# A minibinder against a LexA family protein

The target is a LexA family protein from Bacillales, possibly just one domain of it. The site is the exposed face of its first helix, together with a nearby loop and parts of the helices flanking that loop.

Target sequence: MHLTMMQKAVLTYIERFQDKHGFAPTQREITSGINLKSASTVNSHLNNLEEKGFIKRKEFSPRALTILVRSDEADERTINVNT

Starting binder: LPPALRLTPAERRRLRRQVRDDPDDFREFSRFVLEPILGPGSEGVDPAYKREMTIRFLRVLVALAQ

Predicted complex (target, then binder):
């Protein structure tokens, strides 16, 4: 399982925003930050990230976005997972 | 080459396959993520984010060139 390049770009933005500010960005802030022209496009990518288990969101809580799997963990495929 | 652009054979194969299986994803990434952060009005974009997205784009180009 892997993310599309677009989905990974959105996830990376969320991670960096949270690392810098100490709280999650709103969807509007994500849209502005990536310079996407449509909030519906951002929402589609967030839905896919949530469906794939990379984030968790809570309806009616605009900053209640939690990163479950970071983007660099998605790239850890090169790390041996020998037990 | 900078270390971030050195691909393992597995990484190269994965990136080439990703573009082959979903070429629209790469086009959308290039058009909607990379181009806006390189163009006018991008001064407010976090420099670390710009660098990371640029590196990802270049890694795909390196994978396709080999």
């Amino acid at each position: 399982m892997h993310l599309t390049m677009m989905q990974k770009a959105v996830l990376t933005y969320i991670e960096r925003f949270q690392d810098k500010h100490g709280f999650a960005p709103t969807q509007r802030e994500i849209t502005s930050g990536i310079n996407l022209k449509s909030a519906s496009t951002v929402n589609s990518h967030l839905n896919n990230l949530e469906e794939k288990g990379f984030i968790k969101r809570k309806e009616f809580s605009p900053r209640a976005l939690t990163i479950l799997v970071r983007s660099d963990e998605a790239d850890e495929r090169t790390i041996n997972v020998n037990t | 080459l900078p270390p971030a652009l050195r691909l393992t054979p597995a990484e190269r194969r994965r990136l080439r396959r990703q573009v082959r299986d979903d070429p629209d994803d790469f086009r959308e990434f290039s058009r909607f993520v990379l181009e806006p952060i390189l163009g006018p009005g991008s001064e407010g974009v976090d420099p670390a984010y710009k660098r990371e997205m640029t590196i990802r784009f270049l890694r795909v180009l390196v994978a396709l060139a080999q």

Every structure and binding effect described here is computed, and none has been measured.

The binder has three helices. Helix 2 lies against target Met5, Met6 and Ala9 and extends toward Asn35 and Leu36. Helix 3 follows the target's first helix past Lys8, Thr12, Tyr13 and Arg16, while binder helix 1 reaches the target's N-terminus. Each mutant is made from the best design so far, called the parent, and compared with it.

## The target's first helix and its flanks

D25S against the parent gives the parent a large predicted advantage. Binder Asp25 rests against target Thr4 and Met5 and hydrogen bonds to the backbone of Met5 and Met6, whereas the serine mutant has no reliable pose. The first turn of a helix exposes amide groups that suit a carboxylate, and serine is probably too short and too weak an acceptor to substitute.

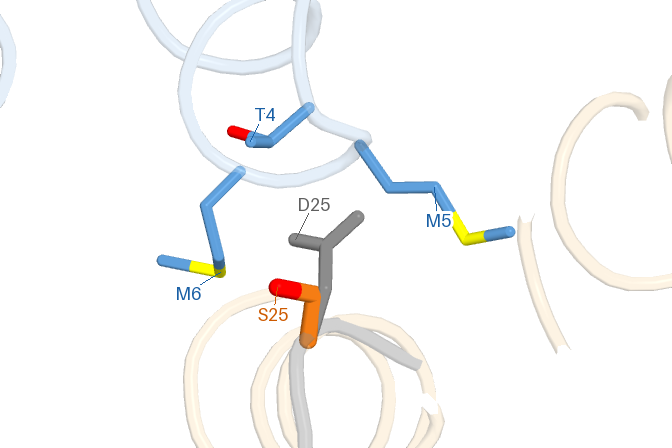
D25S laid onto the parent's pose, with the old side chain gray, the new one orange, and target Thr4, Met5 and Met6 blue. These views use one predicted model apiece and draw its polar contacts as dashes; a bond that most other predictions lack is treated as absent in the text.

For D25N/E52D/R56M/V60Y, the computed binding call is a loss. Binder Asn25 keeps the backbone bond to target Met5 but not to Met6, and binder Met56 lies against Met5 and Lys8 without the arginine's hydrogen bonds to Thr12 and the Lys8 backbone. Binder Asp52 preserves the salt bridge to target Arg16 and Tyr60 still meets Met5, but the binder's Gln18 lets go. The missing hydrogen bonds are a plausible cause, though no one mutation can be blamed.

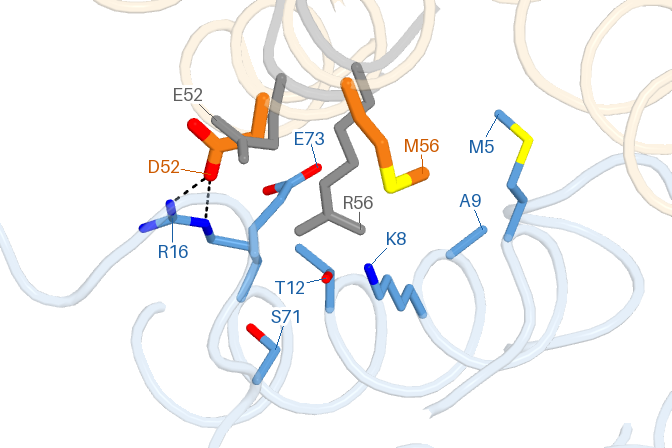
R56M and E52D, with target Met5, Lys8, Thr12 and Arg16.

What F26I/E28M/F32W/R56K does to predicted binding is weaken it severely. In the parent these four positions touch target Met5, Met6, Leu36 and the Lys8/Thr12 pair, respectively. The mutant cannot be placed with confidence, perhaps because so much of the contact surface changes shape at once.

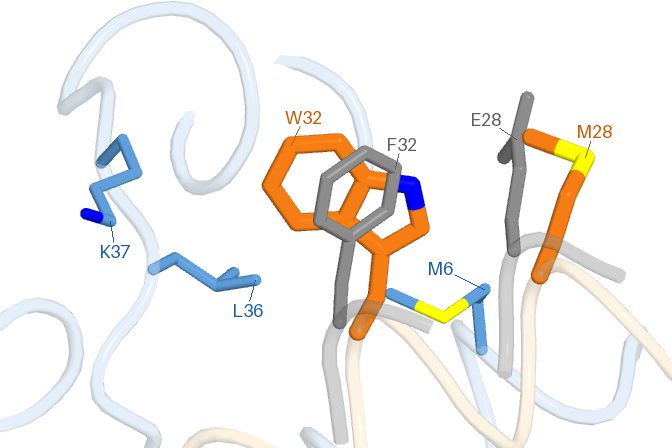
F32W and E28M laid onto the parent's pose, near target Met6, Leu36 and Lys37.

The binder bearing V19G/F32H/V33M/Y49F is predicted to engage the target less tightly than the parent does. Binder Phe49 stays against target Thr12, Tyr13 and Arg16 and adds Ile34, but lacks the hydroxyl that bonds to the Ala9 backbone. Binder position 32 trades target Leu36 for Met6, position 33 leaves Met6 and Ala9, and position 19 gives up a glancing touch on Met5. Lost hydrogen bonding and poorer packing may both contribute.

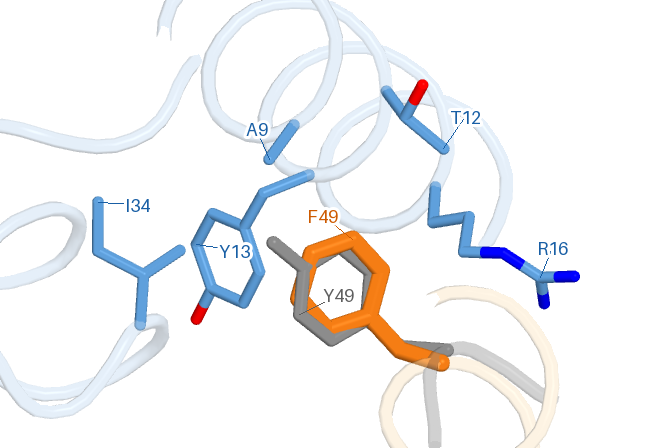
Y49F among target Ala9, Thr12, Tyr13, Arg16 and Ile34.

E28V versus the parent comes out heavily in the parent's favor in the prediction. Binder Glu28 simply lies against target Met6, yet with valine there is no dependable pose. That contact does not explain so large an effect, which suggests that the long acidic side chain supplies more than packing.

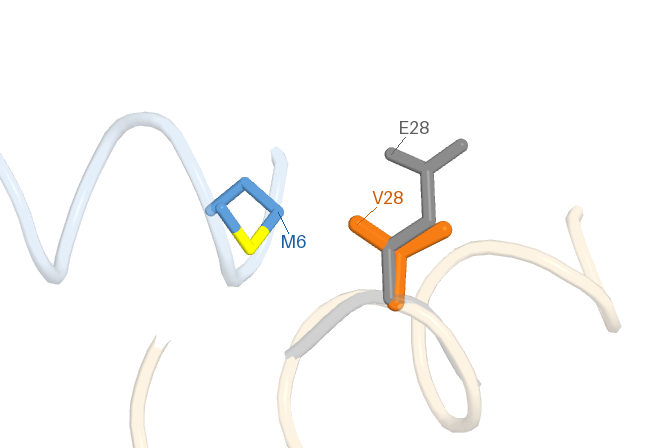
E28V laid onto the parent's pose beside target Met6.

## The charged rim and the central helix faces

For A4F/Q18E/A48D/I55R, the computed call is a gain in binding. Binder Gln18 touches target Met5 and bonds to the Leu3 backbone, whereas Glu18 forms a salt bridge with target Lys8. Binder Phe4 and Arg55 make no steady contact, and Asp48 only grazes target Arg16.

The pose also shifts. Binder Asp25 gains a hydrogen bond to target Thr4, Glu28 gains one to target His45, and Phe29 reaches target Met6, while binder Val33 and Pro36 lose their contacts. Better charge pairing may drive this, but the mutations are not separated. All four are carried forward in the new parent.

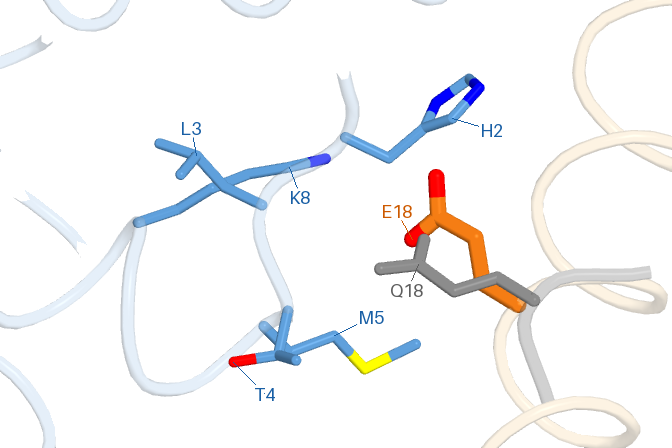
Q18E, with target His2, Leu3, Thr4, Met5 and Lys8.

The modelled effect of F32M/Y49K/R56Y/V60R is to weaken binding greatly. In the parent, binder Phe32 spans target Met6, Ile34 and Leu36, while Tyr49 and Arg56 hydrogen bond to the target's first helix and Val60 covers target Met5. No convincing complex emerges for the mutant. Placing positive charges at two largely nonpolar contacts is a likely part of the trouble.

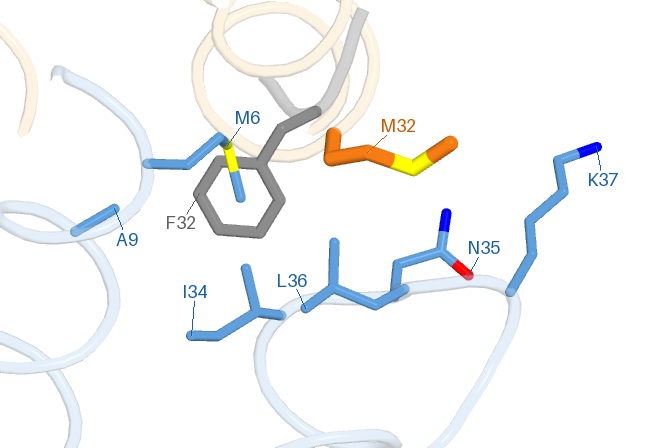
F32M, with target Met6, Ala9, Ile34 and Leu36.

With E28A/R31L/V45Q/D48S, the binder is expected to hold the target far less tightly than the parent does. Its placement becomes uncertain. Binder Arg31, Val45 and Asp48 have little or no contact to lose, so suspicion falls on Glu28, whose bond to target His45 alanine cannot make. The other mutations could still matter through the binder's own fold.

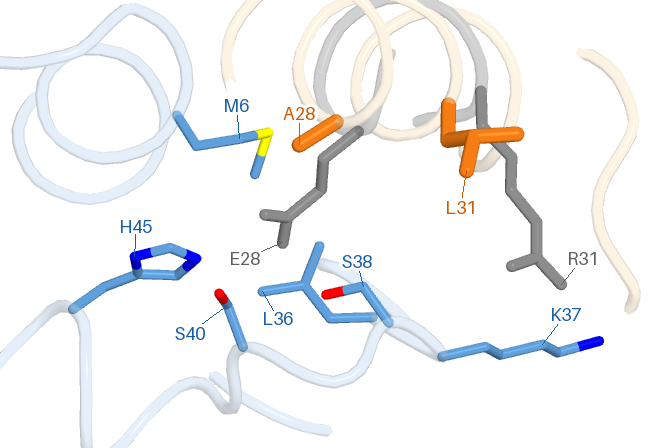
E28A and R31L laid onto the parent's pose, near target Met6, Leu36, Lys37 and His45.

D25S, set against the current parent, again leaves the parent far ahead in predicted binding. Here binder Asp25 bonds to target Thr4 as well as to the Met5 and Met6 backbone, and serine once more yields no trustworthy pose. The contacts gained elsewhere apparently cannot make up for this aspartate.

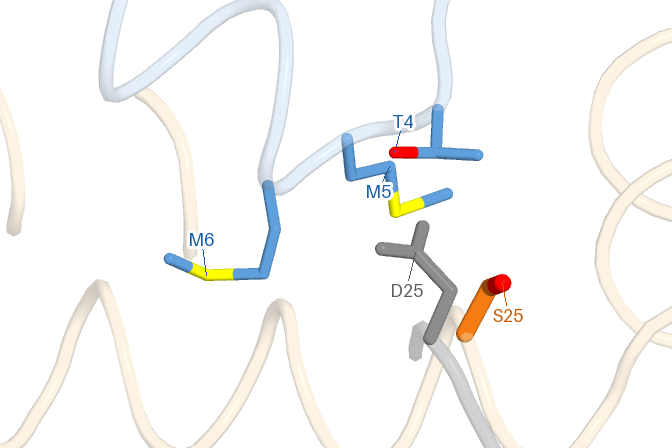
D25S laid onto the parent's pose at target Thr4, Met5 and Met6.

The binding prediction for R14M/V19I/D22E/F29M is a large loss. In the parent, binder Phe29 sits over target Met5, Met6 and Ala9, and Arg14 touches target Ile79; the other two positions are marginal. The mutant has no well-defined position on the target. A flexible methionine may fill the central patch less well than a flat ring, although F29M is not tested alone.

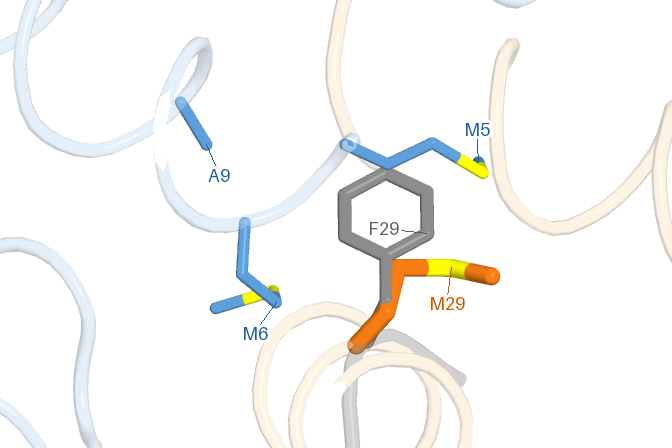
F29M against target Met5, Met6 and Ala9.

## The target's Asn35 loop and binder helix 2

What G41D does to computed binding is leave it about as it is. Binder Gly41 lies in a loop with no steady contact, and Asp41 hydrogen bonds through its backbone to target Asn35. Such a bond needs no carboxylate and may be worth little at the edge of the site. The parent keeps its glycine.

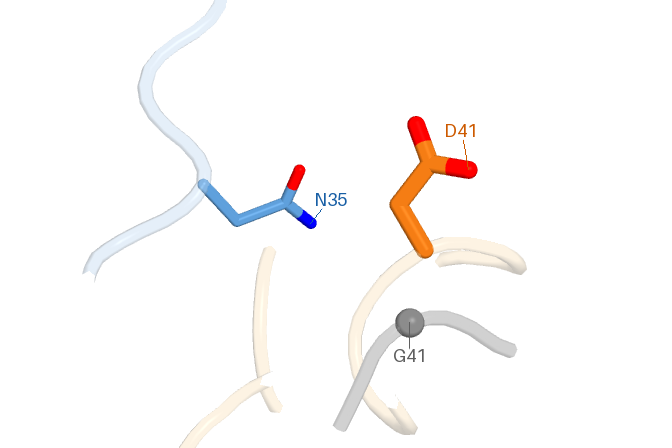
G41D beside target Asn35.

The binder carrying F26Y/E28K/F32M/E35Y is modelled as engaging far less tightly than the parent. It finds no secure pose. Lysine reverses the charge of binder Glu28 next to target His45, methionine removes the ring lying on target Met6, Ile34 and Leu36, and Tyr26 adds a hydroxyl near target Met5. Any of these could contribute, while binder Glu35 has only a faint contact with target Lys37 to lose.

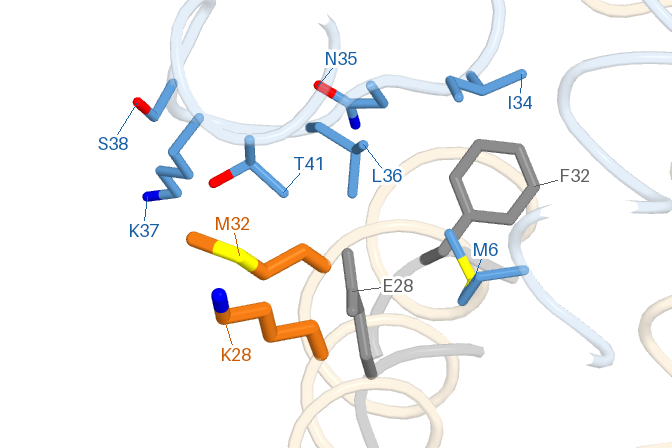
E28K and F32M, with target Met6, Ile34, Leu36, Lys37 and Thr41.

Between E18F/D25R/V45N/V60Y and the parent, the predicted advantage lies strongly with the parent. The mutations remove binder Glu18's salt bridge to target Lys8, enlarge the side chain at position 60 against target Met5, and replace binder Asp25. No reliable arrangement results. Arginine at 25 looks especially unsuitable, since it brings a positive hydrogen bond donor to a helix end that favors acceptors.

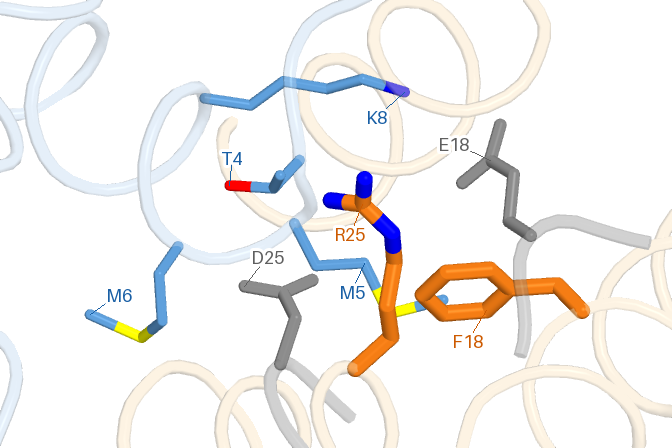
D25R and E18F laid onto the parent's pose, with target Thr4, Met5, Met6 and Lys8.

For P36N, the binding call is a predicted gain. Binder Pro36 has no steady contact in the parent, but Asn36 settles against target Asn35, with hydrogen bonding that involves the backbone of each. Proline has neither a backbone NH nor a polar side chain, so asparagine probably helps by offering the target loop bonding partners.

Elsewhere, the backbone of binder Asp48 gains a bond to target Arg16. The binder gives up Glu18's salt bridge, Asp25's bond to target Thr4 and Phe26's packing against target Met5. P36N is carried forward, and this mutant becomes the parent.

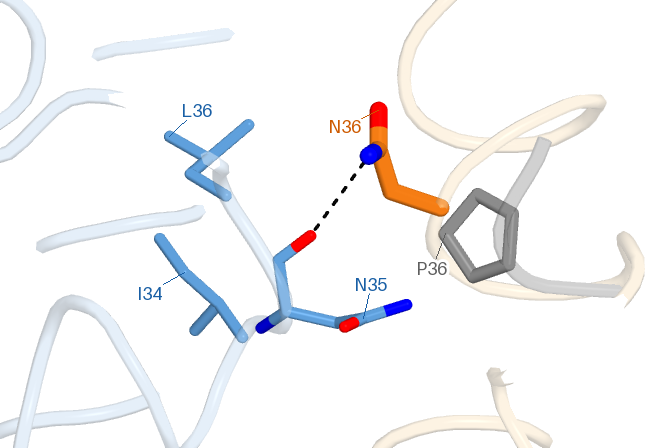
P36N, with the earlier binder laid onto the new pose, near target Ile34, Asn35 and Leu36.

## Binder helix 3 and its neighbors

The expected effect of D46Q/Y49T/R59N/V60M is much weaker binding. In the parent, binder Asp46 pairs with target Lys20, and Tyr49 bonds to the target's Ala9 backbone while lying among Thr12, Tyr13 and Ile34. Glutamine cannot form that salt bridge and threonine lacks tyrosine's reach, which may be why the mutant has no clear pose. The mutations at 59 and 60, near target Glu76 and Met5, could add to this.

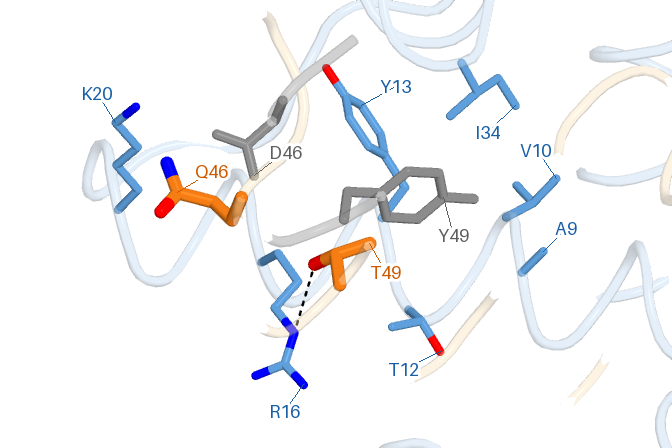
Y49T and D46Q, with target Ala9, Thr12, Tyr13, Lys20 and Ile34.

The F26W binder is predicted to engage the target about as tightly as the parent does. Binder Phe26 now only brushes target Met5, and the larger tryptophan restores the packing. That extra contact seems to add little, and the mutation is not kept.

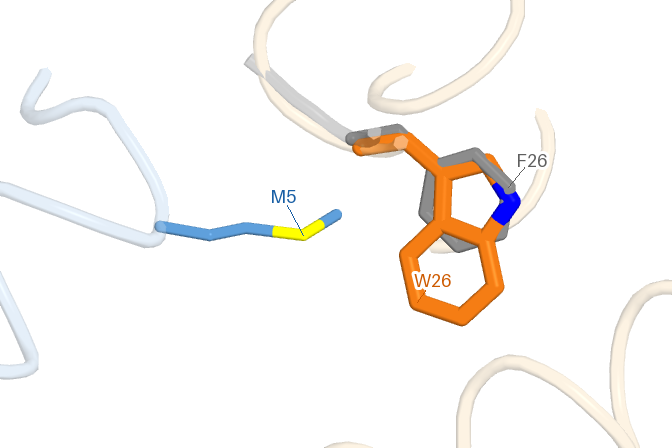
F26W beside target Met5.

R56M against the parent gives the computed advantage to the parent. Binder Arg56 lies along target Lys8 and Thr12 and hydrogen bonds to Thr12, whereas methionine touches Met5 and Lys8 and leaves Thr12. The pose shifts, binder Asn36 exchanges its backbone-mediated bonds to target Asn35 for a side-chain bond, and binder Asp48 loses its bond to target Arg16. Regained contacts at binder Asp25 and Phe26 do not compensate, so the arginine may help set the alignment of the whole interface.

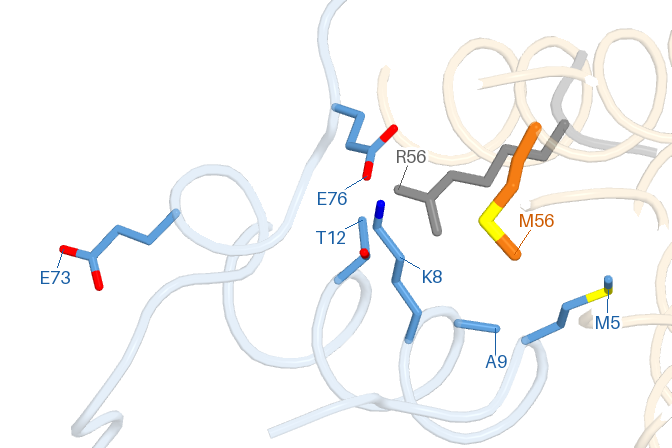
R56M, with target Met5, Lys8, Ala9 and Thr12.

The modelled binding call for E28F/F32L/Y49F/E52A is a heavy loss. Binder Phe28 still touches target Met6 but makes no bond to His45, and binder Phe49 keeps its packing without the bond to target Ala9. Binder Leu32 falls short of target Ile34, and Ala52 hardly reaches target Arg16, which also loses its bond to binder Asp48. Much of the nonpolar contact survives, suggesting that it is not enough without the polar interactions.

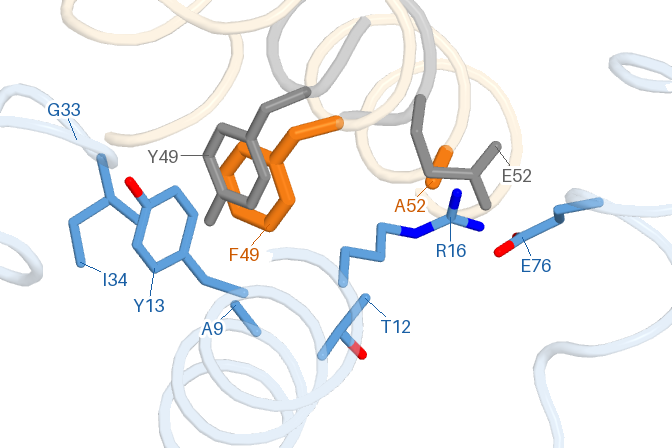
Y49F and E52A, with target Ala9, Thr12, Tyr13, Arg16 and Ile34.

What S42E does to predicted binding is weaken it sharply. Either side chain at this binder loop position only skims target Asn35, so the direct contacts do not explain the result. Binder Asn36, however, swaps its backbone-mediated bonds to Asn35 for a side-chain bond, and Asp48 loses target Arg16, even as Glu18 and Asp25 regain their links to target Lys8 and Thr4. The resemblance to R56M suggests an indirect disturbance of how the binder sits.

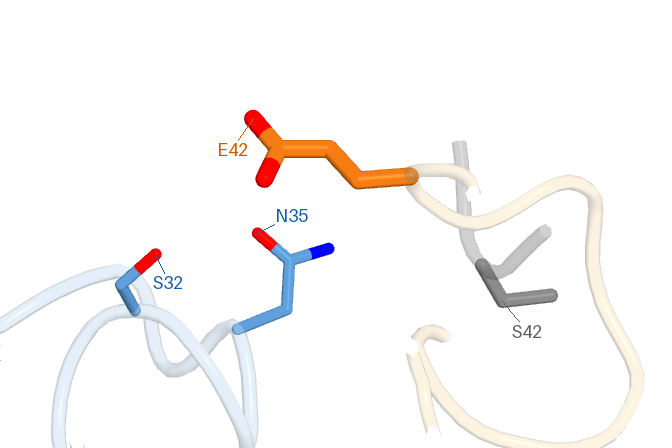
S42E, with the parent laid onto the new pose, near target Ser32 and Asn35.

## The interface as a whole

The best design carries A4F/Q18E/P36N/A48D/I55R. It is predicted to bind far better than the starting binder, and its interface is modelled with confidence.

Final sequence: LPPFLRLTPAERRRLRREVRDDPDDFREFSRFVLENILGPGSEGVDPDYKREMTRRFLRVLVALAQ

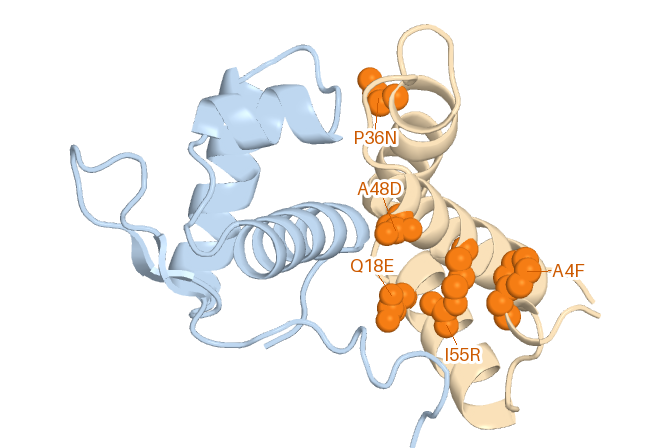
The final complex, with the target pale blue, the binder pale orange and the side chains that differ from the start as orange spheres.

The predictions favor a nonpolar center held in place by hydrogen bonds. On binder helix 2, they favor aspartate at 25 against the start of the target's first helix, glutamate at 28 beside target Met6 and His45, and asparagine at 36 against target Asn35. On helix 3, they favor arginine at 56, bonded to target Thr12. Each of these preferences is supported by a single mutation.

They also appear to favor binder Phe29 and Phe32 over the patch formed by target Met5, Met6, Ile34 and Leu36, and binder Tyr49, which both packs and bonds to the target's Ala9 backbone. That evidence comes from combined mutations only. At the rim, binder Asp46 pairs with target Lys20 and Arg55 with target Glu76, while Glu18 ends up against target His2, but their separate contributions are unknown.

Tryptophan at binder position 26 and aspartate at 41 are tolerated without predicted benefit. The computed results argue against replacing the binder's acids at 25 and 28, putting glutamate at 42, or trading its hydrogen bonding side chains for ones that can only pack.